Student: The target is UPF0270 protein AHA_0994 from Aeromonas hydrophila subsp. hydrophila.

Target sequence: MIIPWQELDADTLNNLLEHFVLQEGTEYGEHDVSLADKVADVRTQLQQGLAVIVYSELHESVNIVPKATLDRAQVDDIPE

Starting antibody Fv, each chain numbered sequentially: VH: QVQLVQSGAEVKKPGSSVKVSCKASGGTSTNSVDSWVRQAPGQGLEYLGWIYPTYGETKYNEKFKGRVTITADKSTSTAYMELSSLRSEDTAVYYCARWVYPDDPNEIQVYWGQGTMVTVSS VL: DVVMTQSPLSLPVTLGQPASISCRSSQSSPLKRLLAQKYWFQQRPGQSPRRLIYKGSNRDSGVPDRFSGSGSGTDFTLKISRVEAEDVGVYYCMQYFVFAWTFGQGTKLEIK

Folding the sequences together gives this model.
Amino acid sequence: MIIPWQELDADTLNNLLEHFVLQEGTEYGEHDVSLADKVADVRTQLQQGLAVIVYSELHESVNIVPKATLDRAQVDDIPE
Amino acid sequence: QVQLVQSGAEVKKPGSSVKVSCKASGGTSTNSVDSWVRQAPGQGLEYLGWIYPTYGETKYNEKFKGRVTITADKSTSTAYMELSSLRSEDTAVYYCARWVYPDDPNEIQVYWGQGTMVTVSS
Amino acid sequence: DVVMTQSPLSLPVTLGQPASISCRSSQSSPLKRLLAQKYWFQQRPGQSPRRLIYKGSNRDSGVPDRFSGSGSGTDFTLKISRVEAEDVGVYYCMQYFVFAWTFGQGTKLEIK
């Protein structure tokens, strides 16, 4: 299920973005990109509709996924 | 300015269905959720469900699962709520509400329709 | 299921005096408590509901500054610093989480 990013208060949204960025890891990525810059990039993607916040009732979890992933998965493969 | 105009009052028999429309005018929103709420006489507000047309998602209050269907027609800016297998306790004023999600989260707007009285009596 | 509990359910107030309405969510999930948003709605007699407070503490456009919302987690409060005659009506708290809308029972505010 999609959560409109506008419904989250600013602190909650920022904490979610930070958790997501840290969870995505940087083991093979560039070390000169700050956490704040990565968070700003994800925030921009949400604002542009390129990414969406998804809640899974089955897993009791929240994720941020590309919109293109939803378009490919919307027939059969969206996790509950 | 968005205006929501609902269909007129209806009197129904138990076991039948009702379909209430909610037409928006005065602005085409691309990121909005249409929700439905009812209020039985002298009672509080109770949500029925919603539709998020941008992502093709719907969700219903589990209390009404199997009896409520919510749809939207983007070409006419009209949302619909259908309640089947009507009972006397379904007598209520039914409201549509449109939540508009702009780029600025401090500008979330909520618009309400005027309400539709549905009376279920034998 | 989540229950929103308002207190008081009836609130007679002398004109010009403060009023306070509390609301508590029965939500037990830490994730849902973090992500859930709190709203306050006003319904004047014979009218559709009107949003007063969104996302916990933000006043909607056109809402007088005598209205304020506060709280966190499962507990939140609507305050009116100085009640006016136009404030008569029923006030609902609402928790919004992942498209689940749960209203409180309503608090009827009257001028005594």

Tutor: All structures and effects on binding here are computed predictions, not measurements.

Student: With H: and L: marking the binder's heavy and light chains, and target residues unprefixed, is glycine in place of H:Tyr55 expected to keep, gain or lose binding?

Tutor: Likely to keep it, so the starting design stays. The tyrosine rests against Ile2 and Val52, but the variant's pose is too uncertain to explain why losing the ring is tolerated.

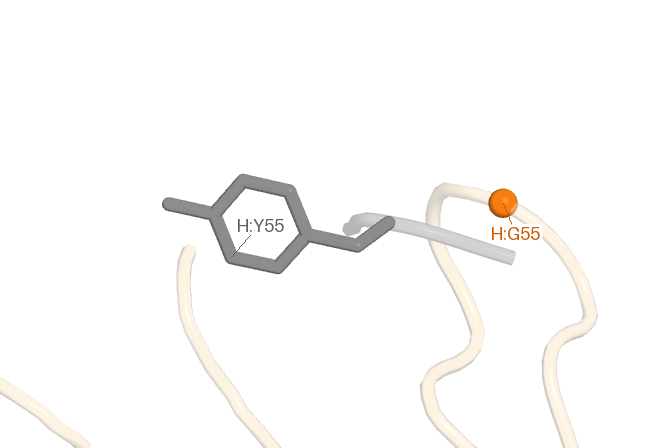
Glycine in place of H:Tyr55, with the old binder overlaid on the new pose: old side chain gray, new orange, and target residues blue when near enough to draw, as none are here. In every panel, a dashed line is a polar contact in that particular model; only those that persist from model to model count as bonds in the text.

Student: Would binding be better or worse with arginine in place of L:Leu31?

Tutor: Slightly better, as predicted, and the mutation is kept. The contact moves from Ser61 to Glu60, whose negative charge may suit arginine. L:Leu35 also gains Tyr55 and Val62, while L:Leu34 leaves Thr12.

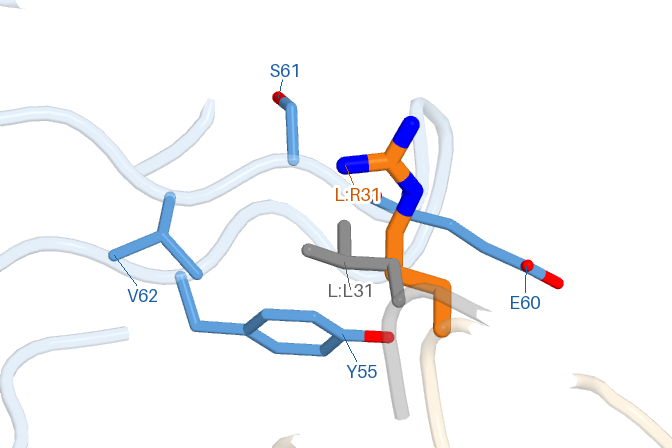
Arginine in place of L:Leu31, with target Tyr55, Glu60, Ser61 and Val62.

Student: Glutamine in place of H:Glu57 would impair recognition. True?

Tutor: Not true; predicted recognition improves, making this the best design so far. Both residues touch Met1 and Ile2 and hydrogen-bond to the Ile2 backbone, so shedding the charge beside these nonpolar residues may help. L:Ser29 also gains a hydrogen bond to Glu60.

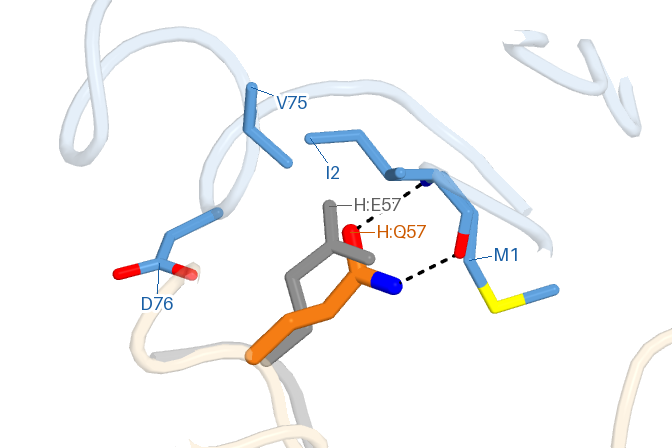
Glutamine in place of H:Glu57, with target Met1, Ile2, Val75 and Asp76.

Student: Would arginine in place of L:Ala100 compromise the binder's hold?

Tutor: Unlikely; the modelled hold is about the same, and alanine stays. Neither residue consistently reaches the target. Elsewhere, H:Gln57 loses Met1 and L:Phe99 loses Ile3, at no evident cost.

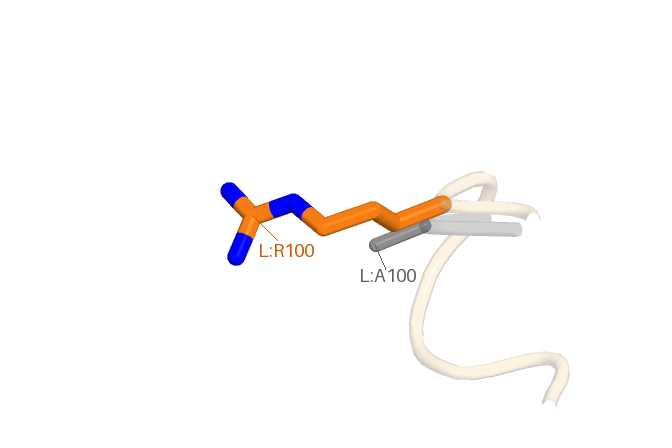
Arginine in place of L:Ala100, with no target residue near enough to draw.

Student: Is binding impaired by asparagine in place of H:Trp99, glycines in place of H:Pro105 and H:Asn106, and leucine in place of L:Phe99?

Tutor: No, predicted binding is enhanced, and all four carry forward. H:Asn99 hydrogen-bonds to Glu7, which the tryptophan only grazes, and Glu7 also gains a bond from L:Tyr96 and contact with H:Ile108. H:Gly105 loosens the proline's contact with Trp5 and Gln6, H:Gly106 remains off the interface, and L:Leu99 retains Ile3 and Pro4. Better engagement of Glu7 may explain the gain, but no single mutation can be credited.

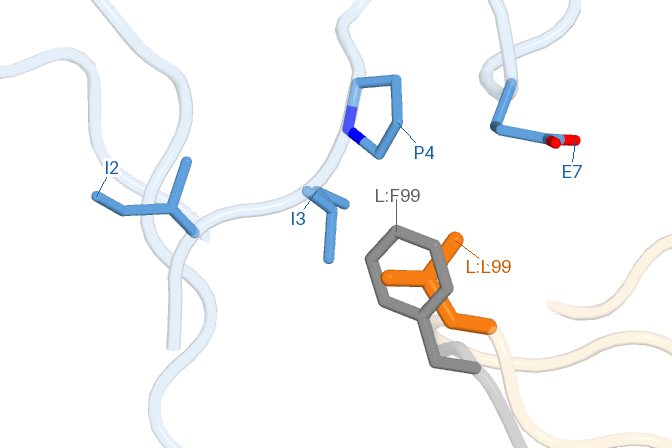
Leucine in place of L:Phe99, with target Ile2, Ile3, Pro4 and Glu7.

Student: Does lysine in place of H:Tyr101 reduce affinity?

Tutor: Yes, predicted affinity falls sharply, so tyrosine stays. It lies against Pro4, Gln6 and Glu7 and hydrogen-bonds to Glu7. A flexible lysine presumably cannot do both jobs, though the variant has no reliable pose to inspect.

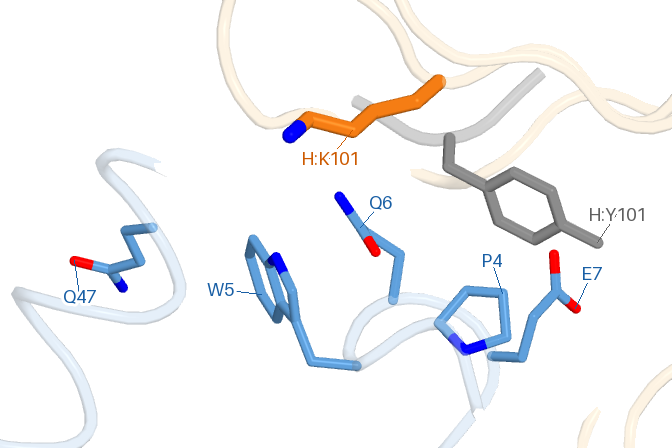
Lysine in place of H:Tyr101, with target Pro4, Trp5, Gln6 and Glu7.

Student: What is expected from isoleucine in place of L:Arg31, arginine in place of L:Lys32 and leucine in place of L:Tyr96?

Tutor: A predicted gain in binding, and all three are kept. L:Ile31 spreads over Tyr55, Glu60, Ser61 and Val62, where arginine meets only Glu60. L:Arg32 gives up the lysine's salt bridge to Glu60, and L:Leu96 touches Glu7 without the tyrosine's hydrogen bond. Broader packing may outweigh the lost polar contacts, although the three effects cannot be separated.

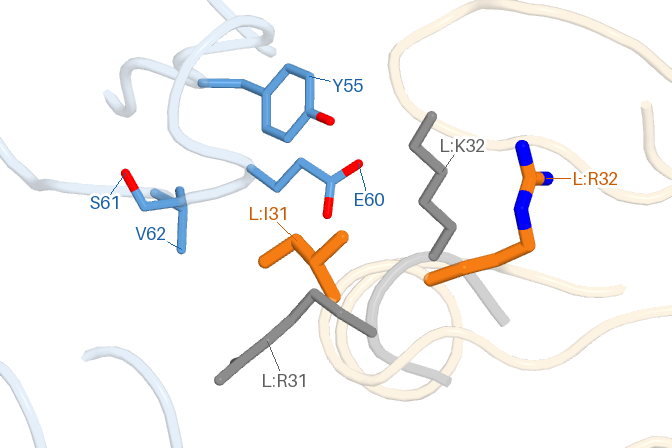
Isoleucine in place of L:Arg31 and arginine in place of L:Lys32, with target Tyr55, Glu60, Ser61 and Val62.

Student: Would binding be better or worse with aspartate in place of H:Tyr55?

Tutor: Worse, by the prediction, so it is dropped. The tyrosine's contact with Ile2 disappears, as does the bond from H:Gln57 to that residue's backbone, though H:Tyr52 gains one. Since glycine is tolerated in the starting design, the added charge may matter more than the missing ring.

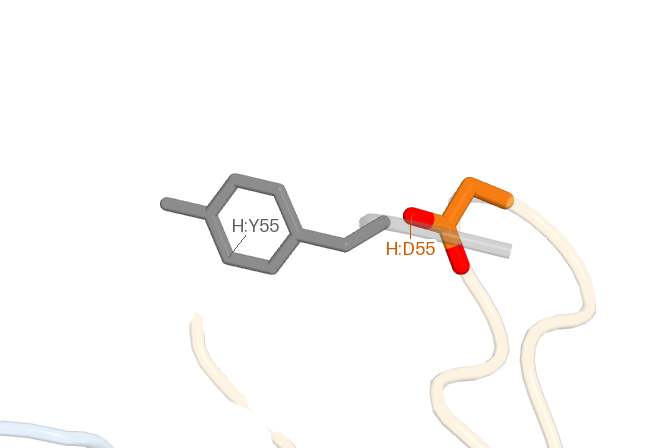
Aspartate in place of H:Tyr55, with the old binder overlaid and no target residue within range.

Student: Histidine in place of L:Leu99 would impair recognition. True?

Tutor: Not true; computed recognition holds steady, and leucine stays. Leucine touches Pro4 and Glu7, while histidine keeps Pro4 and hydrogen-bonds to Glu7 and the Ile2 backbone. Those bonds may only repay the cost of burying a polar ring.

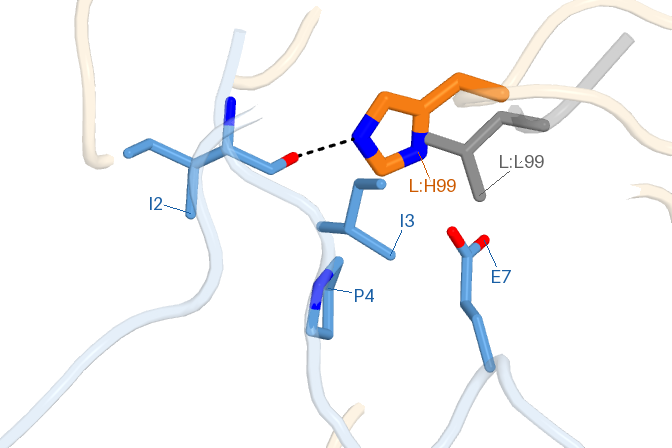
Histidine in place of L:Leu99, with target Ile2, Ile3, Pro4 and Glu7.

Student: Would asparagine in place of H:Tyr55, with arginines in place of L:Gln37 and L:Tyr39, compromise the hold?

Tutor: Yes, the predicted hold is far weaker, and none is kept. H:Asn55 only brushes Ile2. L:Arg37 trades hydrogen bonds to Asp9 for a salt bridge and a bond to Thr12, while L:Arg39 turns a hydrogen bond to Glu7 into a salt bridge. Packing elsewhere on Pro4, Glu7 and Ser61 is lost, so the long arginines may disturb the fit, but no mutation can be singled out.

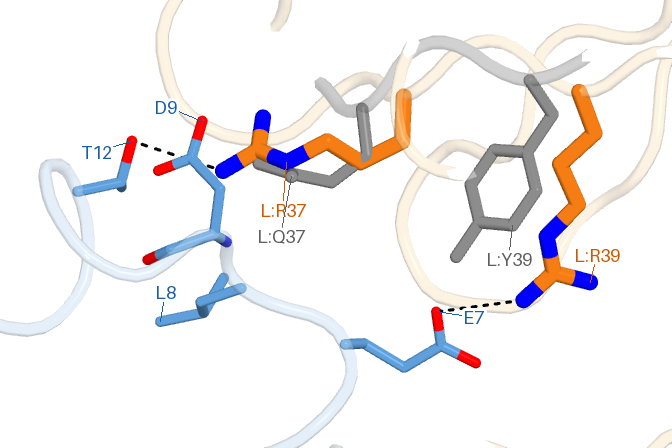
Arginines in place of L:Gln37 and L:Tyr39, with target Glu7, Leu8, Asp9 and Thr12.

Student: On the present best design, is binding impaired by lysine in place of H:Tyr101?

Tutor: Yes, predicted binding is impaired, and tyrosine again stays. Lysine reaches Trp5, Gln6 and the Leu8 backbone but abandons Pro4 and Glu7. H:Pro102 and H:Ile108 also lose Gln6, suggesting that tyrosine helps seat the whole loop.

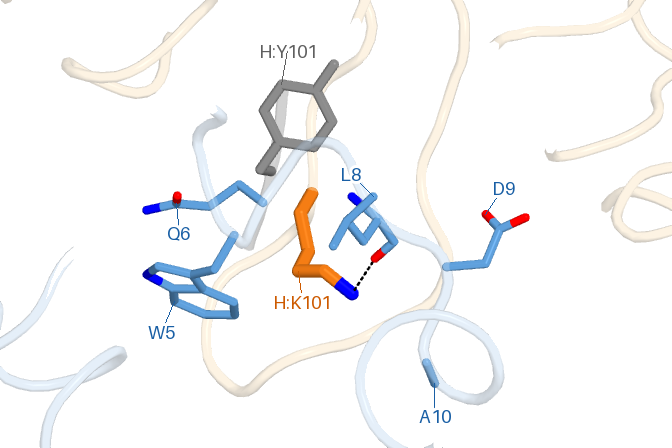
Lysine in place of H:Tyr101, with the old binder overlaid, beside target Trp5, Gln6 and Leu8.

Student: Does tryptophan in place of L:Leu35 reduce affinity?

Tutor: Yes, computed affinity decreases, so leucine remains. Leucine covers Tyr55 and Val62, whereas tryptophan leaves Tyr55 and meets Ile3, Leu8, Leu16, Ile53 and Val62. L:Ile31 also loses Ser61. Despite its wider reach, the large ring may strain the fit.

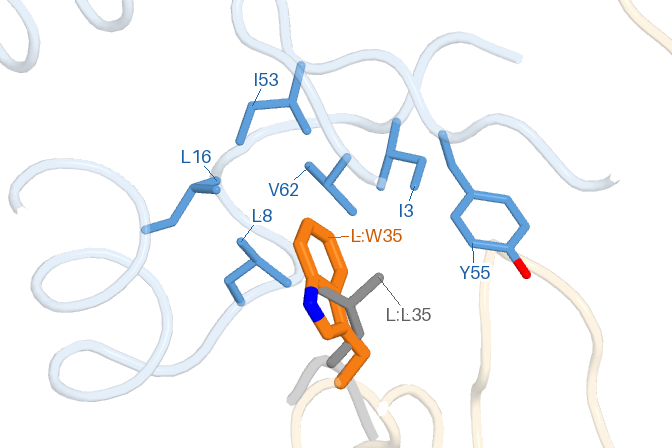
Tryptophan in place of L:Leu35, with target Ile3, Leu8, Leu16, Ile53, Tyr55 and Val62.

Student: Is glutamate in place of L:Lys38 expected to keep, gain or lose binding?

Tutor: A slight gain is expected, making this the best design so far. Neither residue has a lasting target contact, so the effect is probably indirect: H:Tyr52 picks up Ile2 and Ile3, and L:Leu99 regains Ile3.

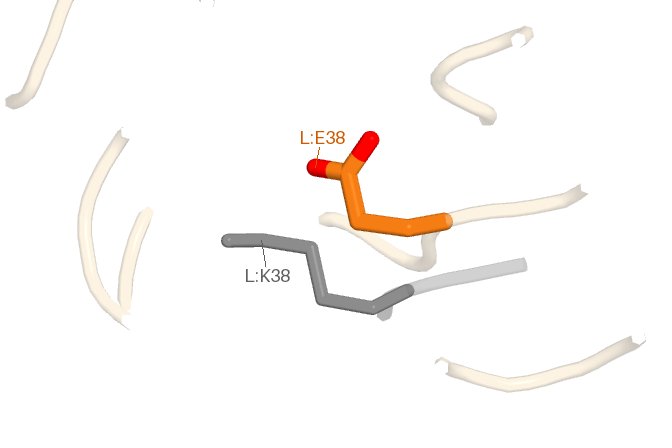
Glutamate in place of L:Lys38, with no target residue close enough to show.

Student: Would binding be better or worse with glutamates in place of H:Gln57 and L:Val98, and phenylalanines in place of H:Tyr101 and L:Leu99?

Tutor: Far worse in the prediction, and the variant is discarded. Its pose is unreliable, so causes are guesses. Phenylalanine lacks the hydroxyl that H:Tyr101 offers Glu7, the glutamates put charge where neutral residues meet Met1, Ile2 and Tyr55, and L:Phe99 restores bulk beside Pro4.

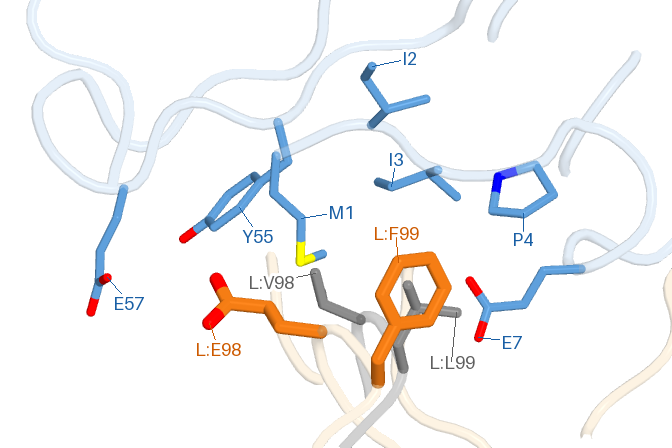
Phenylalanine in place of L:Leu99 and glutamate in place of L:Val98, with target Met1, Ile3, Pro4, Glu7 and Tyr55.

Student: Methionine in place of L:Ile31 would impair recognition. True?

Tutor: Not true; modelled recognition is similar, and isoleucine stays. Both touch Tyr55, Glu60 and Ser61, so either nonpolar side chain seems to serve.

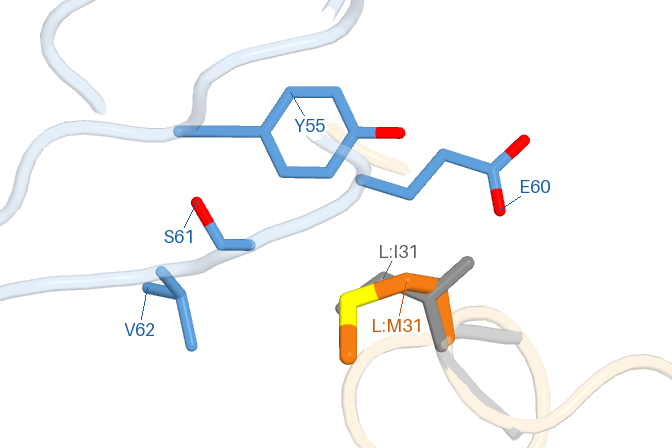
Methionine in place of L:Ile31, with target Tyr55, Glu60, Ser61 and Val62.

Student: Would histidine in place of H:Ile108 compromise the hold?

Tutor: Yes, the predicted hold weakens, so isoleucine is retained. It sits against Gln6, whereas histidine only skims Gln6 and Glu7, and H:Tyr55 loses Val52 and Lys67. A flat, polar ring may fill this space less well.

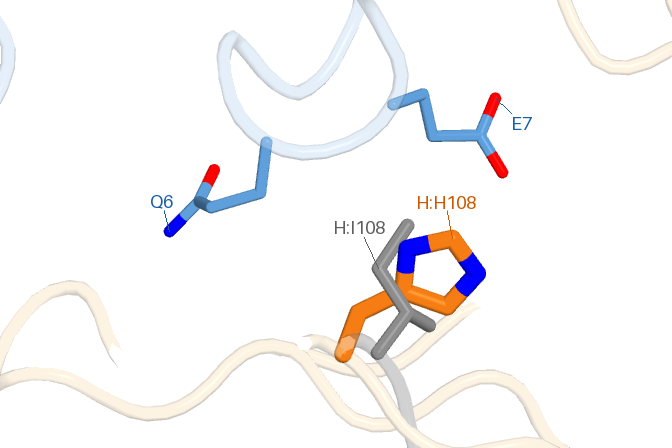
Histidine in place of H:Ile108, with target Gln6 and Glu7.

Student: Which design is best overall?

Tutor: The variant that adds glutamate in place of L:Lys38 to the mutations already kept. It is predicted to bind far better than the start, with moderate confidence in its interface. It carries H:Gln57, H:Asn99, H:Gly105, H:Gly106, L:Ile31, L:Arg32, L:Glu38, L:Leu96 and L:Leu99.

Its sequence: VH: QVQLVQSGAEVKKPGSSVKVSCKASGGTSTNSVDSWVRQAPGQGLEYLGWIYPTYGQTKYNEKFKGRVTITADKSTSTAYMELSSLRSEDTAVYYCARNVYPDDGGEIQVYWGQGTMVTVSS VL: DVVMTQSPLSLPVTLGQPASISCRSSQSSPIRRLLAQEYWFQQRPGQSPRRLIYKGSNRDSGVPDRFSGSGSGTDFTLKISRVEAEDVGVYYCMQLFVLAWTFGQGTKLEIK

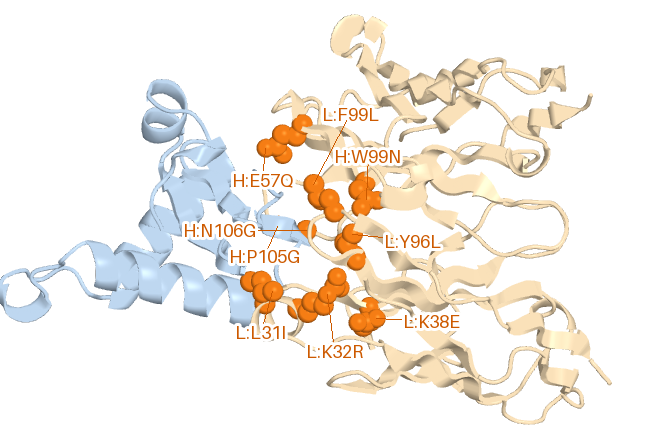
The final complex, with the target pale blue, the binder pale orange and side chains that differ from the start as orange spheres.

Student: What does this target want from a binder?

Tutor: The predictions favor a close fit along Met1 to Glu7. That means a ring with a hydrogen-bond donor at H:Tyr101, an aliphatic side chain at H:Ile108 against Gln6, and a neutral amide at H:Gln57 for the Ile2 backbone. H:Tyr52, L:Val98 and L:Leu99 add nonpolar packing. On the second patch, Tyr55 and Glu60 to Val62, they favor medium-sized hydrophobic residues such as L:Ile31 and L:Leu35.

They disfavor lysine in place of H:Tyr101, aspartate in place of H:Tyr55, histidine in place of H:Ile108 and tryptophan in place of L:Leu35. Although the site is acidic, they favor preserving its packing over adding salt bridges or hydrogen bonds.